The target is a MaoC family dehydratase N-terminal domain-containing protein from Actinomycetes.

Target sequence: MIEEGMSFSPAEAYEVTDAEVRAFSEVLGQPVGEFAPPTFVNAVLEPAVRLLINSGVFDSVPAAVHSSESVTYSRLLKVGDLVRTRLDVTGVRQRSSVTQFDTLGVLTAEDGTEIARVKSTLAYETSEAAE

Starting nanobody, numbered sequentially along the chain: QVQLQESGGGLVQPGGSLRLSCAASGSTSSLFLMGWYRQTPGNQRELVATISSGGSTDYADSLKGRFTISRENAENTVYLQMNSLKPEDTAIYYCKYVLALGPLSFLFYWGQGTQVTVSS

The predicted pose of the binder on its target:
Amino acid sequence: MIEEGMSFSPAEAYEVTDAEVRAFSEVLGQPVGEFAPPTFVNAVLEPAVRLLINSGVFDSVPAAVHSSESVTYSRLLKVGDLVRTRLDVTGVRQRSSVTQFDTLGVLTAEDGTEIARVKSTLAYETSEAAE
Amino acid sequence: QVQLQESGGGLVQPGGSLRLSCAASGSTSSLFLMGWYRQTPGNQRELVATISSGGSTDYADSLKGRFTISRENAENTVYLQMNSLKPEDTAIYYCKYVLALGPLSFLFYWGQGTQVTVSS
């Protein structure tokens, strides 16, 4: 069960590589340069998302869906960054069988400076899935 | 629609080994995570191991060193090698696939389960 105050921090820093930035930029149809596209934060947060899923909070539901996202950058990600991440559960609301919750992803450089914050709202339902 | 089939369970003596496999049929082009879980009567399912589409692995701390998750290069089959089995490993083992629909949106699929029994 998802609870406010849960926190997920991968042990290893994420390395932003040239190959990943190029691949991501080309899929989006954006110019390839030294800086990653603004949406690359989602790739960097992926290991923290795996920890959230592995925690078992979704084990009794068929789906979890994203409803909104807000990103605040202190700077863009660039090739060569070593990024530490933390994903916090900052709010939980339950209405009938639907649980809605907020997450805050914080991306931090090796020197401790903040790169970006990603606020997201997700929802899941505990009723049986259609099918 | 994804369907999962576990195999490789059975009866084994303490100290023995088993290899579980889980084959997926259907569309897995958006595969995010594959994993193994286990459940004993009266308890919640517990994580055993996961492997991401990129090959990153995660294990329950108590099982590190005895169990190994792997996948074949085609990415439609995931394996769990279980060594040095103990009676406390007796459980129904389930595989799980996680498909990504987009950023932070996921579908979760479970197999039917395969029984592993470690007899004393």

All structures and binding effects here are predicted by computation, and none is measured.

## Candidate 1

Q: What does p.Phe106Leu do in the binder's CDR3?

A: Predicted binding is essentially unchanged, so the start remains the running best. Phe106 lies against target Val49 and Ile53 and pairs backbones with Ala64, whereas leucine meets target Ile53 and Phe58 and pairs with Val65. Binder Lys96 loses its salt bridge to target Asp59, but new hydrogen bonds elsewhere may compensate.

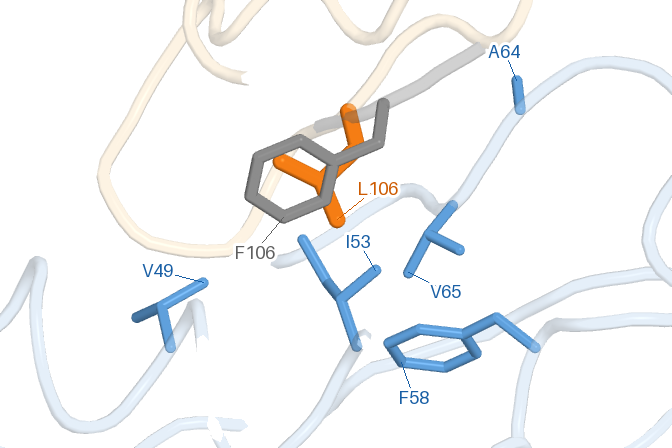
The p.Phe106Leu site, with the old side chain gray, the new one orange and target residues, including Ile53 and Phe58, blue. In every panel, a dashed line is a polar contact in that particular model; some don't hold up in repeat predictions, and the text doesn't count them.

## Candidate 2

Q: How does p.Asp58Phe in CDR2 fare?

A: The predicted effect is positive, and this becomes the running best. Aspartate only grazes target Arg50 and Asn54, while phenylalanine rests against Leu51 and Asn54, probably covering nonpolar surface that suits a carboxylate poorly. Binder Pro103 also gains a backbone hydrogen bond to target His66.

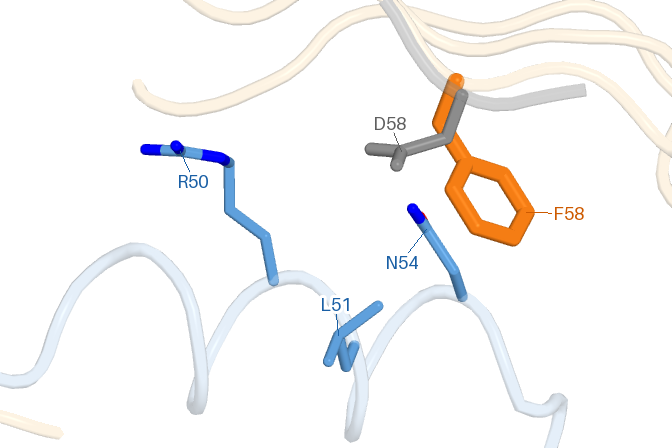
The p.Asp58Phe site beside target Arg50, Leu51 and Asn54.

## Candidate 3

Q: What follows from p.Phe32Leu/p.Leu104Asn, in CDR1 and CDR3?

A: Predicted binding is sharply reduced. In the running best, Phe32 covers target helix residues Glu46, Val49, Arg50 and Ile53, and Leu104 touches target Val49, His66 and Leu122. The candidate cannot be placed reliably. Lost hydrophobic packing is plausible, but neither mutation can be singled out.

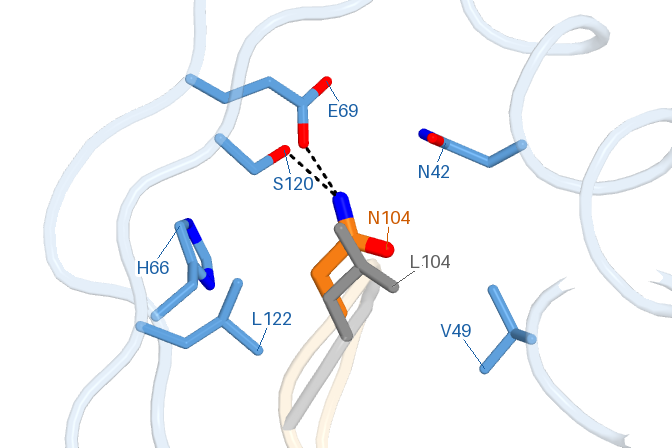
The p.Leu104Asn site near target Val49, His66 and Leu122.

## Candidate 4

Q: What is the effect of p.Ser105Met in CDR3?

A: It is computed to be unfavorable. Serine hydrogen-bonds to the backbone of target His66, while methionine instead leans on Val65, and binder Leu104 loses contact with His66. A small hydroxyl seems to suit this strand better than added nonpolar bulk.

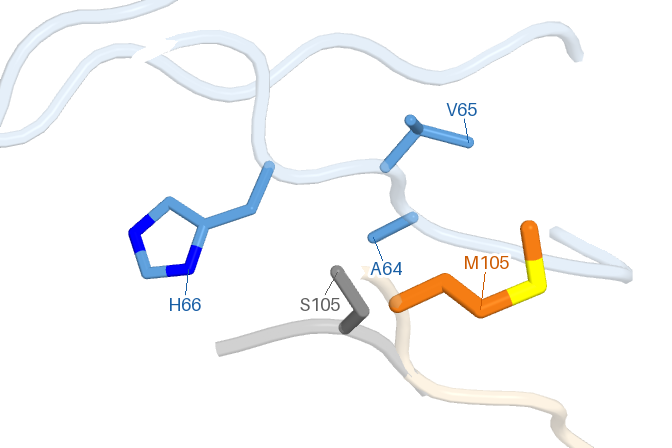
The p.Ser105Met site alongside target Ala64, Val65 and His66.

## Candidate 5

Q: How does p.Pro103Phe in CDR3 compare with the running best?

A: It is predicted to be harmless, without a clear gain, and is not kept. Phenylalanine preserves the backbone hydrogen bond to target His66 and adds contacts with Asn42 and Glu69. These polar partners may offer an aromatic ring little.

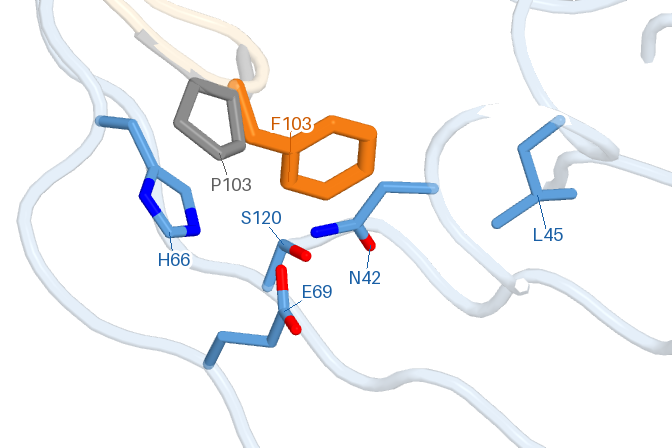
The p.Pro103Phe site with target Asn42, His66 and Glu69.

## Candidate 6

Q: What happens with p.Phe106Val/p.Leu107Trp in CDR3?

A: The predicted effect is strongly negative, and no dependable binding arrangement emerges. Beforehand, Phe106 reaches target Val49 and Ile53, while Leu107 merely brushes target Pro62 and Ala63. Valine may be too short or tryptophan too bulky, but their effects cannot be separated.

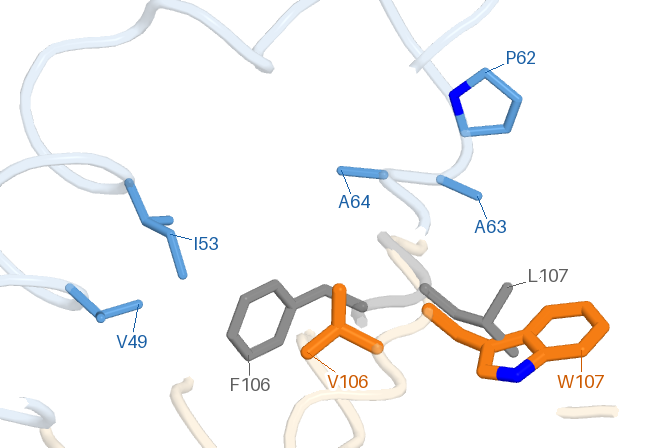
The p.Phe106Val/p.Leu107Trp candidate superimposed on the earlier design's pose, near target Val49, Ile53, Pro62 and Ala63.

## Candidate 7

Q: What does p.Phe58Asp/p.Phe108Asn do across CDR2 and CDR3?

A: This candidate is predicted to bind much more weakly, and its placement is uncertain. It removes the binder's ring beside target Leu51 and Asn54, along with Phe108, which nestles among target Phe58, Val61, Pro62, Ala63 and Ala64. Both polar replacements may sacrifice hydrophobic contact.

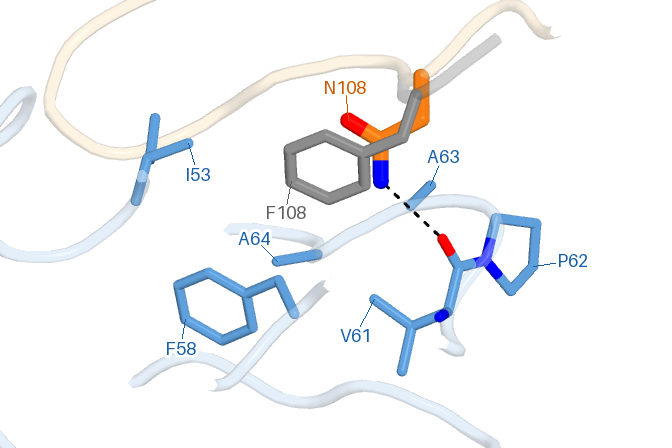
The p.Phe108Asn site near target Phe58, Val61 and Pro62.

## Candidate 8

Q: How does p.Leu33Glu/p.Pro103Glu, in CDR1 and CDR3, turn out?

A: The pair is predicted to be harmful. Binder position 33 trades packing against target Arg50 and Ile53 for a salt bridge to Arg50, and position 103 loses its backbone hydrogen bond to target His66. Binder Thr50 and Phe58 also lose packing against target Asn54. The new charge pair apparently cannot repay these losses.

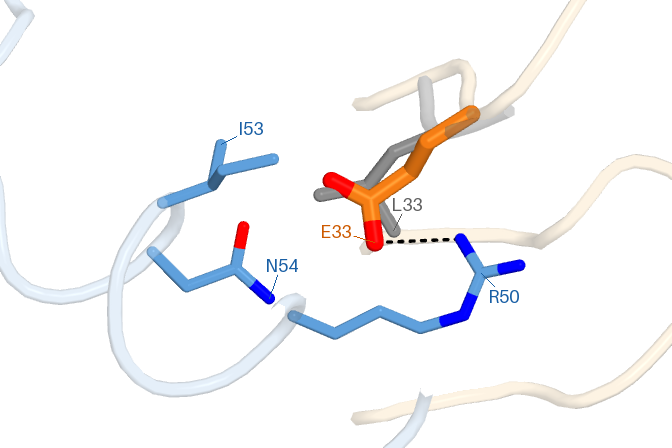
The p.Leu33Glu site facing target Arg50, Ile53 and Asn54.

## Candidate 9

Q: What comes of p.Ser52Tyr in CDR2?

A: It is computed to be highly unfavorable. Tyrosine keeps serine's contact with target Arg50 and adds a hydrogen bond to Glu46, while binder Leu33 loses target Ile53. The larger side chain may disturb the fit against the helix, though the contacts hardly explain so large a drop.

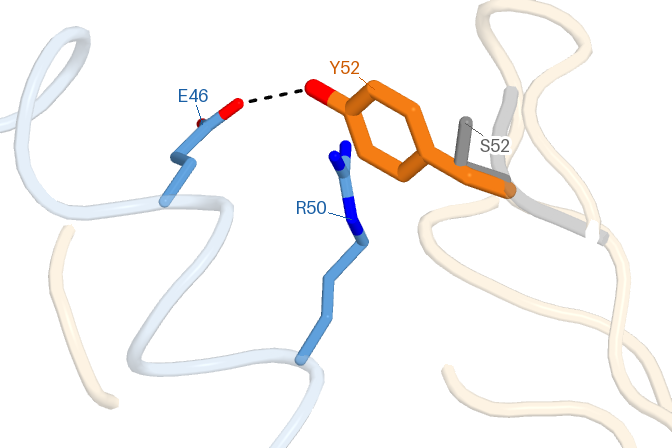
The p.Ser52Tyr site beside target Glu46 and Arg50.

## Candidate 10

Q: What is the result of p.Leu107His/p.Phe108Asn in CDR3?

A: Predicted binding is greatly reduced. His107 meets target Ala63 more closely than leucine does. Asn108 retains backbone pairing with target Pro62 but replaces the ring's broad packing with hydrogen bonds to the backbones of target Phe58 and Val61. Contacts elsewhere with target Leu51, Ile53 and His66 disappear. Polar bonds seem a poor substitute for filling this nonpolar patch, although His107 may share responsibility.

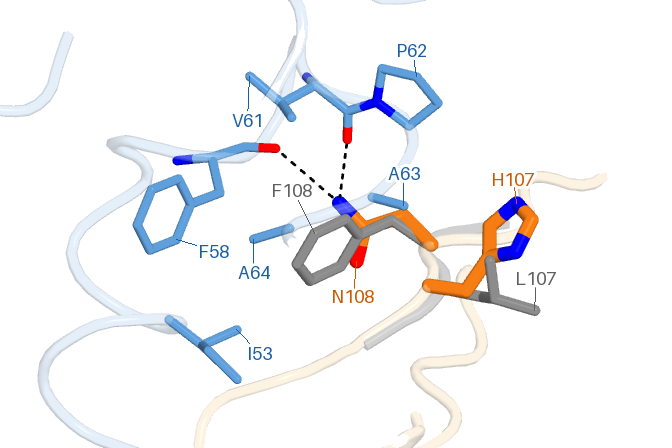
The p.Leu107His/p.Phe108Asn sites with target Phe58, Val61, Pro62 and Ala63.

## Candidate 11

Q: How does p.Leu104Val in CDR3 affect the design?

A: The predicted effect is large and negative. Valine still touches target His66 and Leu122 but, being shorter, misses Val49. Binder Phe58 also loses target Leu51, and binder Pro103 its hydrogen bond to His66. Position 104 appears to need reach as well as hydrophobicity.

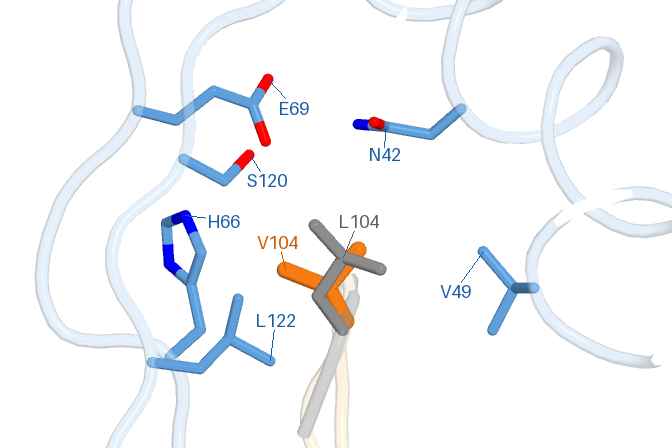
The p.Leu104Val site among target Val49, His66 and Leu122.

## Candidate 12

Q: What does p.Ser56Asp/p.Phe58Asp do in CDR2?

A: The candidate is predicted to bind more weakly. Asp56 forms a salt bridge with target Arg50, which serine scarcely reaches. However, Asp58 gives up the packing against target Leu51 and Asn54, and binder Leu33 loses target Ile53. An exposed salt bridge, competing with water, may be worth less than that packing.

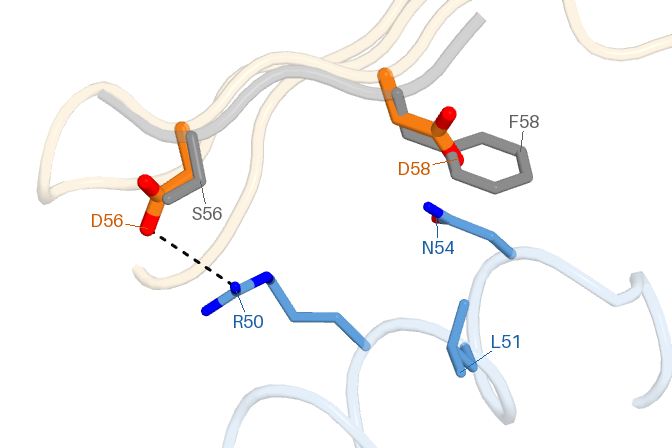
The p.Ser56Asp/p.Phe58Asp sites near target Arg50, Leu51 and Asn54.

## Candidate 13

Q: What follows from p.Pro103Phe/p.Leu104Phe in CDR3?

A: Predicted binding is improved, and both mutations join p.Asp58Phe in the running best. Phe104 keeps leucine's contacts with target Val49, His66 and Leu122 and extends to target Leu52, Leu87, Thr103 and Ser120. Binder Phe103 again meets target Asn42 and Glu69. Because p.Pro103Phe alone is neutral, the gain probably comes from Phe104 filling a largely hydrophobic pocket between helix and strands, though the two could cooperate.

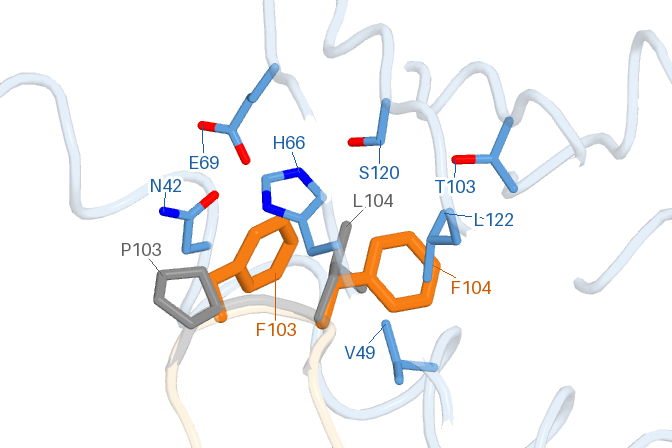
The p.Pro103Phe/p.Leu104Phe sites with target Asn42, Val49, His66, Thr103 and Leu122.

## Candidate 14

Q: How does p.Ser52Asn in CDR2 fare?

A: It is predicted to be very harmful. Asparagine touches target Arg50 as serine does, but binder Phe32 loses target Val49 and binder Leu33 loses target Ile53. Together with the tyrosine result, this suggests that extra bulk here unsettles neighboring CDR1.

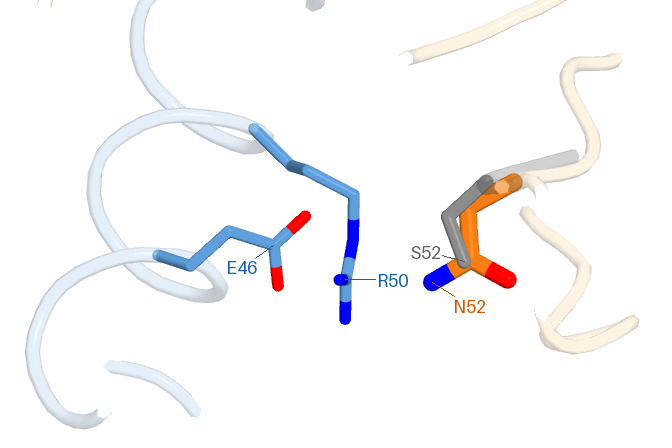
The p.Ser52Asn site beside target Glu46 and Arg50.

## Candidate 15

Q: What is the effect of p.Phe103Ile in CDR3?

A: The mutation is computed to be about neutral, so Phe103 stays. Isoleucine loses target Glu69 but keeps the Asn42 contact and the backbone hydrogen bond to His66. Proline, phenylalanine and isoleucine all support that bond, which may matter more than the side chain.

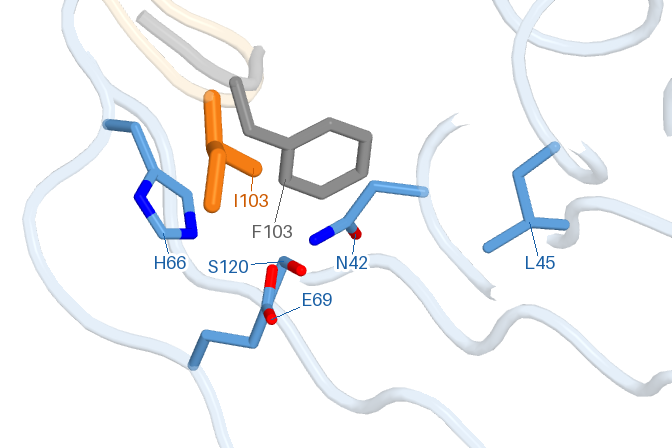
The p.Phe103Ile site with target Asn42, His66 and Glu69.

## Candidate 16

Q: What happens with p.Ser105Thr/p.Phe108Tyr in CDR3?

A: Predicted binding is steeply reduced, leaving no trustworthy model of the complex. Threonine's extra methyl could hinder the bond that Ser105 makes to the backbone of target His66. Tyrosine's hydroxyl could fit poorly in the nonpolar patch around target Phe58 and Val61. Either or both may be responsible.

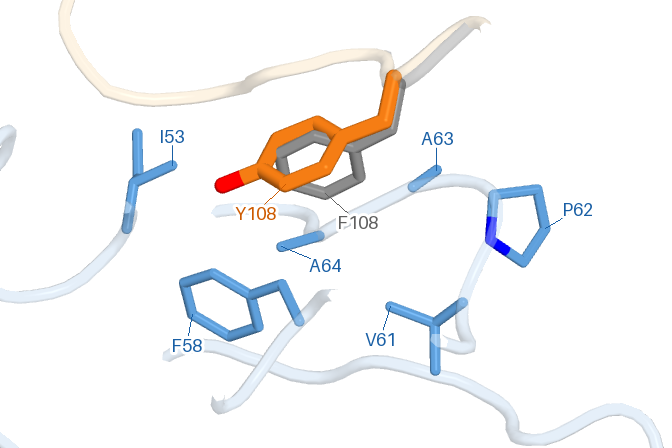
The p.Phe108Tyr site, with the candidate overlaid on the earlier design's pose, near target Phe58 and Val61.

## Candidate 17

Q: How does p.Phe32Tyr/p.Phe108Asn, in CDR1 and CDR3, turn out?

A: The pair is computed to be strongly unfavorable, and its contacts cannot be assigned reliably. It adds a hydroxyl to the ring beside target Val49 and Ile53 and removes the ring beside target Val61. Every candidate replacing binder Phe108 fares badly, but each carries a second mutation.

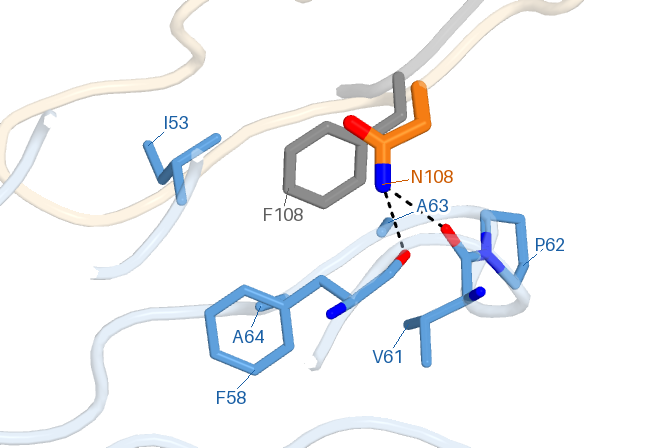
The p.Phe108Asn site among target Ile53, Phe58 and Val61.

## Candidate 18

Q: What does p.Phe58Asp in CDR2 do on its own?

A: The predicted effect is negative, so the binder keeps Phe58. Aspartate here forms a salt bridge with target Arg50, but the ring's contacts with Leu51 and Asn54 vanish. Binder Phe32, Leu33 and Thr50 also lose some helix packing, suggesting that the ring helps seat its neighbors.

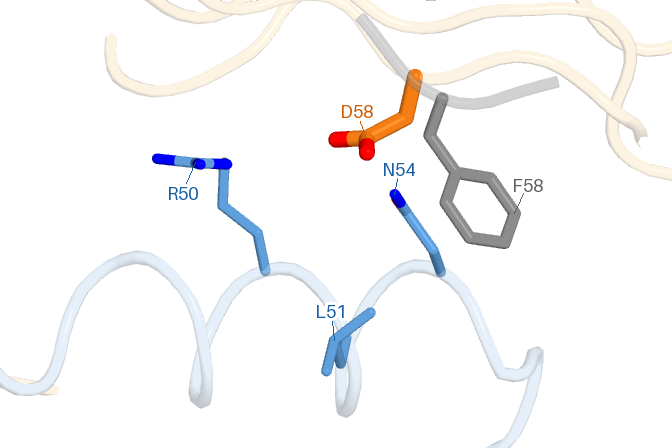
The p.Phe58Asp site facing target Arg50, Leu51 and Asn54.

## What the predictions favor

The overall best is candidate 13, which carries p.Asp58Phe/p.Pro103Phe/p.Leu104Phe and is predicted to bind much more tightly than the start.

Final sequence: QVQLQESGGGLVQPGGSLRLSCAASGSTSSLFLMGWYRQTPGNQRELVATISSGGSTFYADSLKGRFTISRENAENTVYLQMNSLKPEDTAIYYCKYVLALGFFSFLFYWGQGTQVTVSS

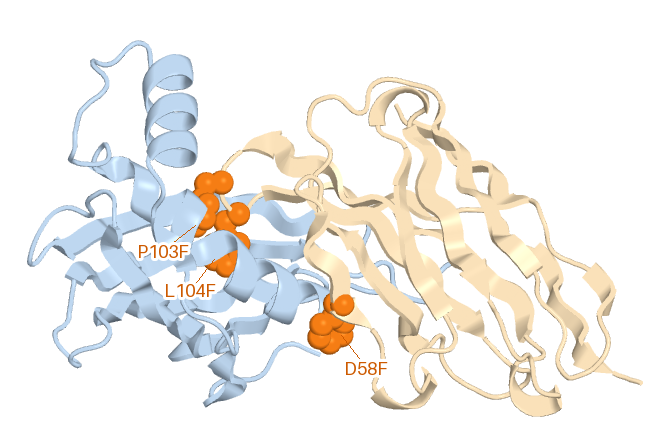
The final complex, with the target pale blue, the binder pale orange and side chains that differ from the start as orange spheres.

The predictions favor a CDR3 that hydrogen-bonds along target Pro62, Ala64 and His66 while burying large nonpolar side chains. In the binder, this means phenylalanine in the pocket at 104, serine at 105, phenylalanine or leucine at 106, and probably phenylalanine at 108. Position 103 tolerates several nonpolar residues. Against the target helix, the favored arrangement has hydrophobic binder residues at 32 and 33, phenylalanine at 58 and a small serine at 52.

The predictions argue against enlarging binder Ser52, shortening the side chain at 104, or putting methionine at 105. They also disfavor trading hydrophobic packing for polar contacts, including salt bridges to target Arg50.